# Substitutions in a nanobody against an Actinomycetota metal-sulfur cluster biosynthetic enzyme

Target enzyme, possibly a single domain: MSTTSMSIEEEIRTAAGSVPDPEIRKTMAQLGMIDEVELREGGNAIIRYHLTSPLCPSPFAISIGKEIRRRVELVEGVTRATVEIRDHFIAKDIAAKVNEVEIAKDAPPWL

Starting nanobody, numbered sequentially rather than by an antibody scheme: QVQLVESGGGLVQAGGSLRLSCAASGIVSSLSAVGWYRQAPGKERELVAGIDLDSGLTYYADSVKGRFTISRDNAKNTVYLQMNSLKPEDTAVYYCAAQNRYSPHYLYWGQGTQVTVSS

This is the structural model for those sequences.
Amino acid sequence: MSTTSMSIEEEIRTAAGSVPDPEIRKTMAQLGMIDEVELREGGNAIIRYHLTSPLCPSPFAISIGKEIRRRVELVEGVTRATVEIRDHFIAKDIAAKVNEVEIAKDAPPWL
Amino acid sequence: QVQLVESGGGLVQAGGSLRLSCAASGIVSSLSAVGWYRQAPGKERELVAGIDLDSGLTYYADSVKGRFTISRDNAKNTVYLQMNSLKPEDTAVYYCAAQNRYSPHYLYWGQGTQVTVSS
Repeated sequence: MSTTSMSIEEEIRTAAGSVPDPEIRKTMAQLGMIDEVELREGGNAIIRYHLTSPLCPSPFAISIGKEIRRRVELVEGVTRATVEIRDHFIAKDIAAKVNEVEIAKDAPPWL
Repeated sequence: QVQLVESGGGLVQAGGSLRLSCAASGIVSSLSAVGWYRQAPGKERELVAGIDLDSGLTYYADSVKGRFTISRDNAKNTVYLQMNSLKPEDTAVYYCAAQNRYSPHYLYWGQGTQVTVSS
């Protein structure tokens, strides 16, 4: 049943890390911006990320967070992804906006 | 494209107040947020207050919460930091920083203004 390739948590981290930063032209993994990955009971994934500055524009931070959720929710075994942005001056408001929407699995890759 | 000029720093006795100003000129519509940072000698620069220009949401570091107030005057393109109940620990160079809306990894910085709180 288990494969020799990756655990579910490793698949989640790879999915989250694959999200590109369109300005820098590198992925979140290449930039070292995925901080924590957690898989909880019921397939609930939590991903913590950061950006380059606590003042990064909220629409940009929200866009990155939503794309992380979309890709992580495509991982087999994940039922819902939530994200938390670290070290942002309005982190709670960003998290609320990112996590309040439902992400369809076959939705376009961008918002 | 944006220039920031801080003013209002100086020497004040503990318990006193100062009001810092950050005047922005240039393409100010490109700004999404303004923050006040401070840097004491031998320490890293830290964000002490911020305001999101779109939502009006504000932020304060725990060390200044309840004593400092950030506000803005859009007609003058100016953001203020009202600093009350000043402590010697607040002694630092204070920098205004403004976030470019369209370049998420770029901040404009002012030259800094010295605040010195004597005991």

All structures and outcomes here are model predictions, and none has been checked by experiment.

## Step 1: G35W/G50Q/P104K

The nanobody's Gly35 (CDR1) grazed target Leu55, Gly50 (CDR2) grazed target Phe89, and Pro104 (CDR3) packed against target Glu23, Pro57 and Phe60. Computed binding went down sharply. No reliable pose emerged. Large side chains may not fit where the glycines sat, though the lysine could also have contributed.

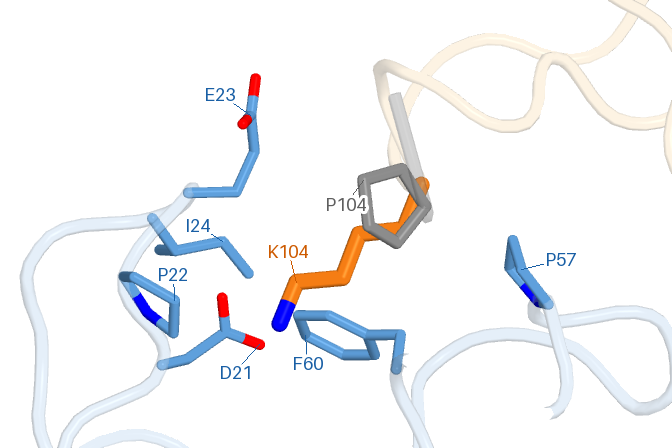
P104K overlaid on the earlier pose near target Glu23, Pro57 and Phe60, with the old side chain gray, the new one orange and target residues blue. The close-ups each come from a single predicted structure, whose polar contacts are dashed; some don't hold up in repeat predictions, and the text doesn't count them.

## Step 2: H105F

His105 in CDR3 hydrogen-bonded to target Asp21 and Thr52 and packed against those residues, Glu23, Ile24 and Phe60. Predicted binding was weaker, and the placement became uncertain. Phenylalanine keeps a ring but lacks the nitrogens that make hydrogen bonds, which probably matters beside this acidic loop.

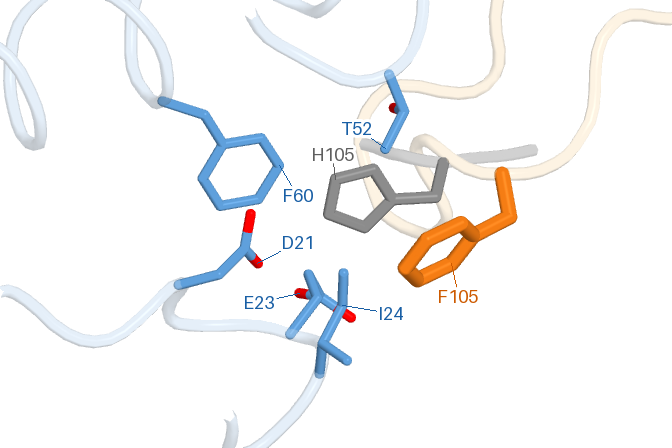
H105F with target Asp21, Glu23 and Thr52.

## Step 3: G50T/S103Q/L107W

Gly50 lay at the edge of target Phe89. In CDR3, Ser103 brushed target Glu23 and Leu107 rested on target Leu55. The result was a large predicted loss, with no dependable complex. All three side chains grew, so crowding is plausible, but no single one can be blamed.

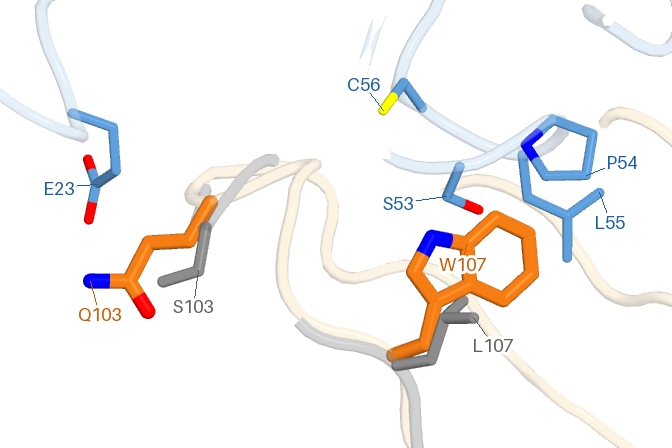
L107W and S103Q overlaid on the earlier pose, with target Glu23, Ser53 and Leu55.

## Step 4: L57V

The nanobody's Leu57, in CDR2, packed against target Ile90 and Asp93. With valine there, the modelled interaction got weaker. Val57 kept Ile90 but no longer reached Asp93, suggesting that leucine's extra length was useful.

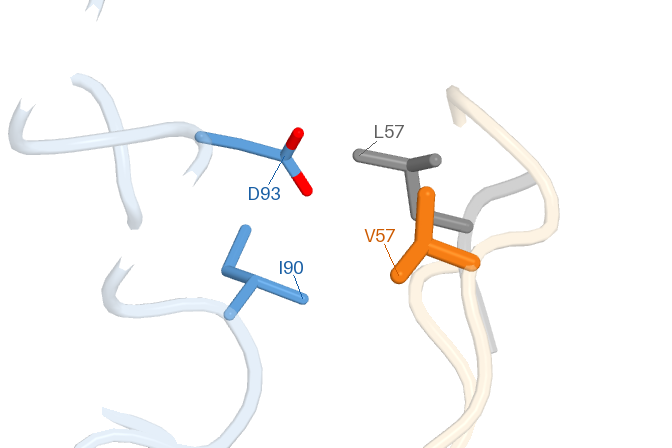
L57V with target Ile90 and Asp93.

## Step 5: S32G/A33D/I51P

In CDR1, Ser32 lightly touched target Pro57 and Ala33 packed on target Phe89, which Ile51 in CDR2 only skimmed. Predicted binding was much weaker. The model could not settle on a pose. Aspartate may have put a charge against a nonpolar surface, and proline may have distorted the strand leading into CDR2.

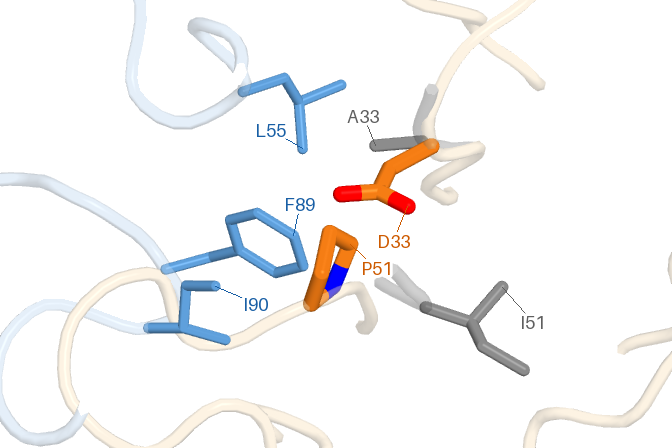
A33D and I51P overlaid on the earlier pose, with target Leu55, Phe89 and Ile90.

## Step 6: Q99Y

Gln99 in CDR3 lay against target Leu55 and Pro57. This substitution alone brought a large predicted loss and left no trustworthy pose. A rigid aromatic ring was probably too bulky for a space that flexible glutamine could occupy.

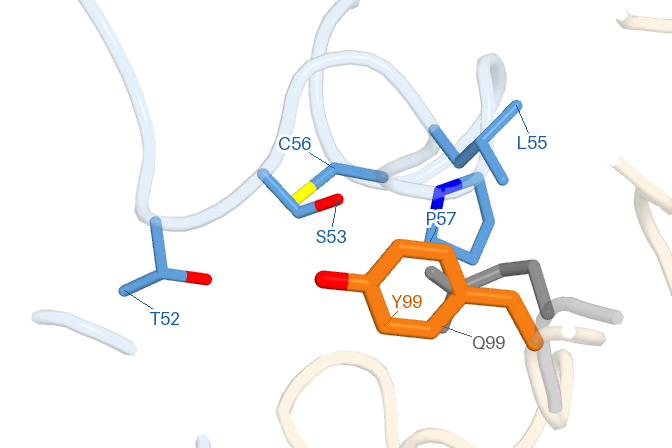
Q99Y with target Ser53, Leu55 and Pro57.

## Step 7: Y59N/S103T/L107E

Tyr59 in CDR2 packed on target Phe89, Ser103 grazed target Glu23, and Leu107 contacted target Leu55. Computed binding went up, and this variant became the current lead.

Asn59 stayed against Phe89 and hydrogen-bonded to its backbone, Glu107 hydrogen-bonded to target Ser53, and Thr103 still only brushed Glu23. Elsewhere, the nanobody's Ser32 settled onto target Pro57, while its Asp52 exchanged packing on Phe89 for a hydrogen bond to target Ser58. The added polar contacts may explain the gain, although the substitutions were not tested separately.

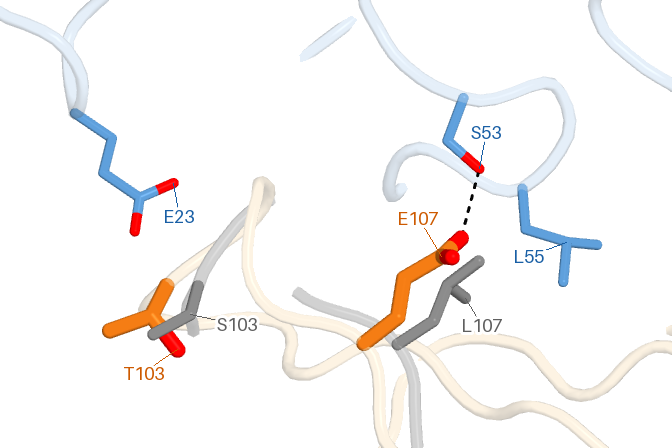
L107E and S103T with target Glu23, Ser53 and Leu55.

## Step 8: S32V/L57I/N59L

In the current lead, Ser32 packed on target Pro57, Leu57 on target Ile90 and Asp93, and Asn59 hydrogen-bonded to the target Phe89 backbone. The modelled interaction got far weaker, and no convincing pose remained. Leucine cannot make that side-chain bond, and isoleucine branches close to the backbone like the valine of step 4. Either could have contributed, as could Val32.

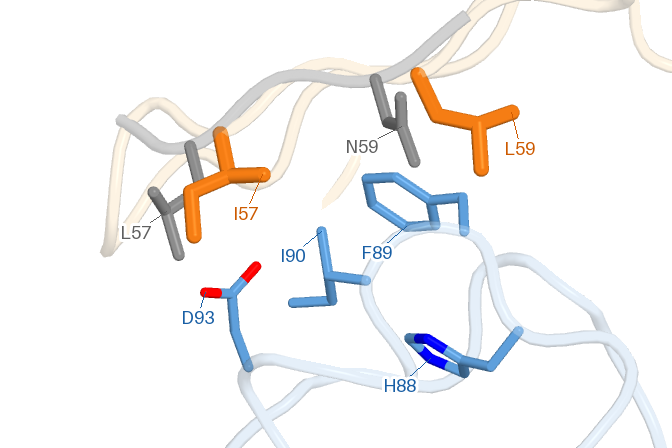
L57I and N59L with target Phe89, Ile90 and Asp93.

## Step 9: A33R/Y106S/E107Q

Ala33 now rested on target Leu55, Tyr106 in CDR3 grazed target Glu23, and Glu107 hydrogen-bonded to target Ser53. Computed binding fell steeply. With no reliable pose to inspect, one guess is that arginine was too long and too charged for alanine's spot.

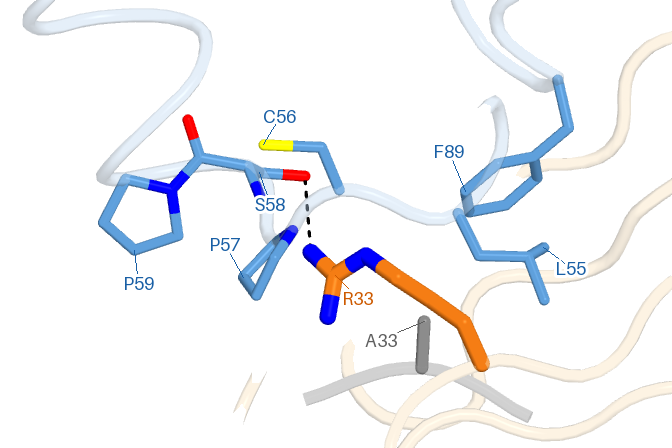
A33R with target Leu55, Pro57 and Phe89.

## Step 10: S32R/A97L/Q99V

Ser32 contacted target Pro57, and Ala97 in CDR3 skimmed target Leu55. Gln99 hydrogen-bonded to target Ser53 and packed on Leu55, Cys56 and Pro57. Together the substitutions gave a predicted loss.

Arg32 added contact with target Pro59 and a hydrogen bond to target Ser58, while Leu97 remained peripheral. Val99 lost Ser53 and Cys56. The nanobody's framework Tyr37 also left Leu55, and its Asp52 lost target Ser58 and Ile90. These losses apparently outweighed the arginine's new contacts.

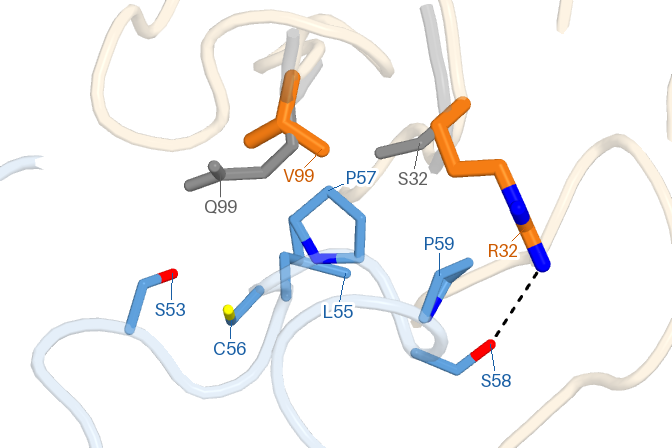
Q99V and S32R with target Ser53, Leu55, Pro57 and Ser58.

## Step 11: A33T

Ala33 in CDR1 sat against target Leu55. Predicted binding was stronger with threonine, which was carried into the current lead.

Thr33 hydrogen-bonded to the Leu55 backbone and packed on both Leu55 and target Phe89, although the nanobody's Gln99 lost contact with target Cys56. Threonine likely suits this spot because it offers a hydroxyl for the backbone and a methyl for the nonpolar neighbours, with little added bulk.

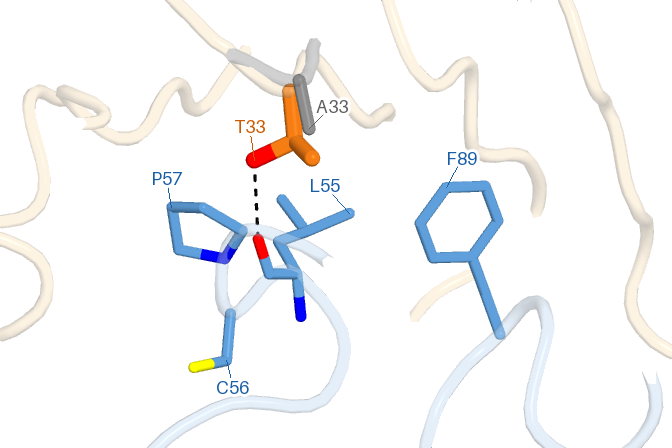
A33T with target Leu55 and Phe89.

## Step 12: I51L/N59Y/P104M

Ile51 grazed target Phe89, Asn59 packed on it and bonded to its backbone, and Pro104 lay on target Pro57 and Phe60. The modelled interaction got stronger, so the current lead took all three substitutions.

Met104 reached into a largely hydrophobic patch of target Pro22, Leu51, Phe60 and Ile64, and its backbone hydrogen-bonded to target Glu23 and Thr52. The nanobody's Leu51 stayed peripheral, and the restored Tyr59 packed on Phe89 without a hydrogen bond.

Elsewhere, Thr103 gained a bond to Glu23 and Asp52 returned to Phe89 while losing target Ser58. His105 lost its bond to Thr52, and framework Leu47 left target Pro54. Methionine's reach is the most obvious explanation for the gain, but it was never isolated.

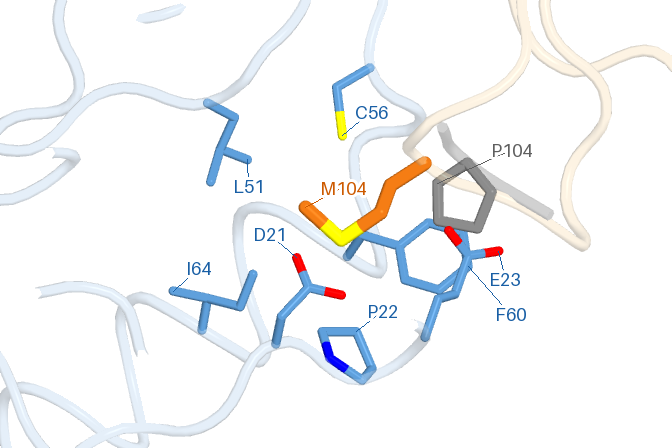
P104M with target Pro22, Leu51, Phe60 and Ile64.

## Step 13: H105R

His105 now hydrogen-bonded to target Asp21 and packed against Asp21 and Glu23. Computed binding dropped heavily, and the pose became unreliable. Arginine's charge might seem to suit these acids, but this result and H105F suggest that the site needs both histidine's compact shape and its hydrogen bonding.

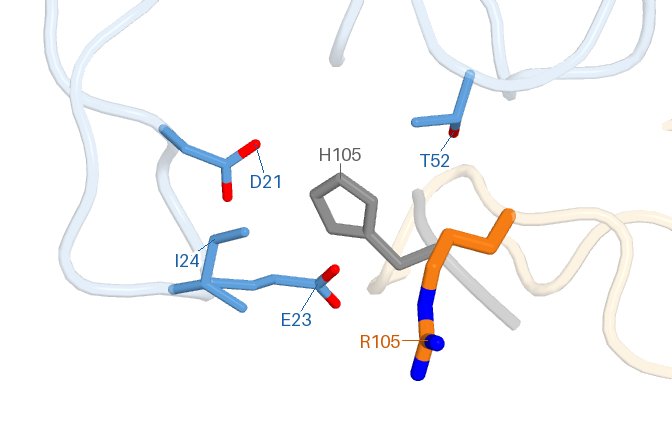
H105R overlaid on the earlier pose, with target Asp21 and Glu23.

## Step 14: V34L/Y59V/T103R

Val34 in CDR1 brushed target Leu55, Tyr59 packed on target Phe89, and Thr103 hydrogen-bonded to target Glu23. A large predicted loss followed, without a credible pose. Valine may have been too short to reach Phe89, or arginine too long beside Glu23, and an effect of Leu34 cannot be excluded.

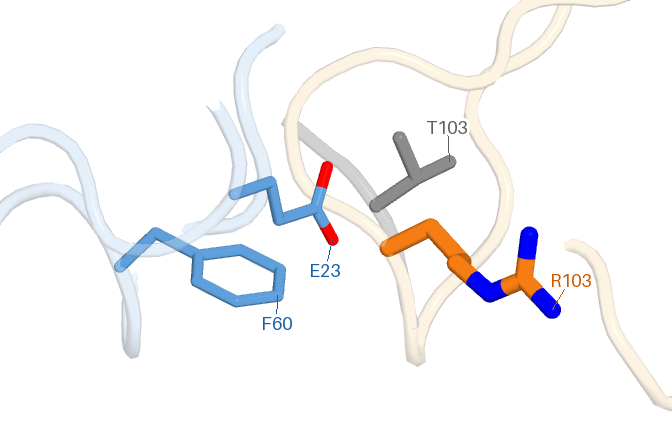
T103R with target Glu23 and Phe60.

## Step 15: S55T/G56D/H105R

The nanobody's Ser55 and Gly56, in CDR2, had no consistent target contact, while His105 bonded to target Asp21. Predicted binding was far weaker, with no well-defined complex. H105R had done as much alone, so this says little about the CDR2 substitutions.

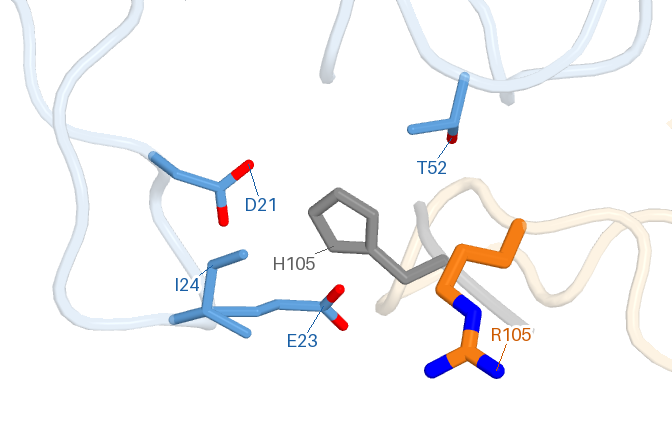
H105R overlaid on the earlier pose, with target Asp21, Glu23 and Thr52.

## Step 16: A97L/N100G/Y102N

These CDR3 residues made only glancing contacts: Ala97 with target Leu55, Asn100 with target Pro57, and Tyr102 with target Glu23 and Phe60. Computed binding went down a long way.

Gly100 and Asn102 stayed marginal. Leu97 packed on Leu55, but the nanobody's Tyr37 and Gln99 both lost that contact. Tyr37 had also lost it alongside A97L in step 10, so leucine may displace it. Glycine may also have loosened the loop.

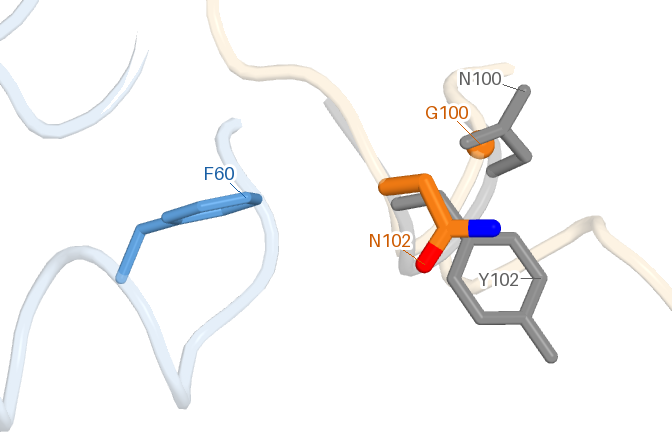
Y102N and N100G with target Phe60.

## Step 17: T103S

Thr103 hydrogen-bonded to target Glu23. The modelled interaction got weaker with serine. Ser103 kept the bond, so the contacts do not explain the loss; threonine's methyl may help hold the loop in shape.

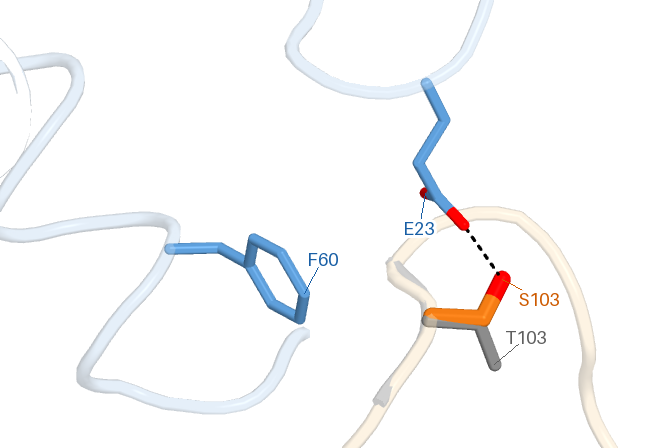
T103S with target Glu23 and Phe60.

## Step 18: S32D/L57W/Y59F

Ser32 packed on target Pro57, Leu57 on target Ile90 and Asp93, and Tyr59 on target Phe89. The predicted loss was large, and the nanobody could not be placed reliably. Tryptophan's bulk or aspartate's charge seems a likelier cause than the missing tyrosine hydroxyl, though they cannot be separated here.

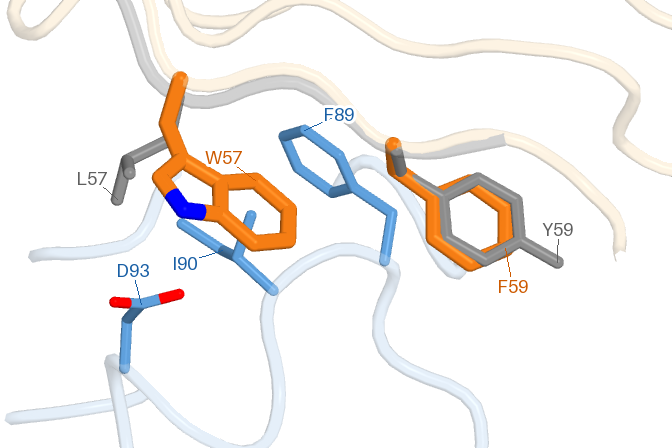
L57W and Y59F overlaid on the earlier pose, with target Phe89, Ile90 and Asp93.

## The best design and what the target wants

The best design came from step 12: QVQLVESGGGLVQAGGSLRLSCAASGIVSSLSTVGWYRQAPGKERELVAGLDLDSGLTYYADSVKGRFTISRDNAKNTVYLQMNSLKPEDTAVYYCAAQNRYTMHYEYWGQGTQVTVSS

It carried A33T/I51L/S103T/P104M/L107E, with position 59 back at tyrosine. Its predicted binding was much stronger than the starting nanobody's, and its interface was modelled with confidence.

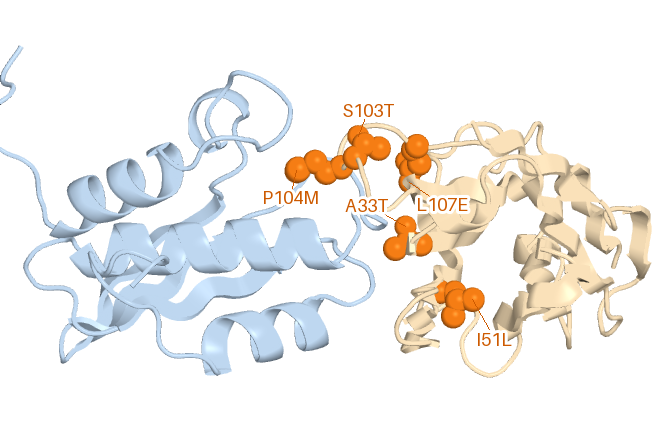
The final complex, with the target pale blue, the nanobody pale orange and side chains that differ from the start as orange spheres.

The predictions favor surrounding the target's Ser53 to Pro57 loop with a mix of packing and hydrogen bonds. The nanobody's Thr33, Tyr37, Leu47 and Gln99 enclosed target Leu55, while Gln99 and Glu107 bonded to target Ser53. Position 33 suited a small side chain with a hydroxyl, and position 99 a flexible polar one.

At the target's Asp21 to Glu23 loop, they favor histidine at nanobody position 105 and threonine at 103, with a long nonpolar side chain such as methionine at 104 reaching toward target Phe60 and Ile64. Around target Phe89, Ile90 and Asp93, they favor leucine at nanobody position 57 and accept tyrosine or asparagine at 59.

The clearest substitutions to avoid, each a predicted loss on its own, are Q99Y, H105F, H105R, L57V and T103S. Added bulk at 35, 50 or 97 and charge at 32 or 33 also look unfavorable, although that evidence comes only from combined substitutions.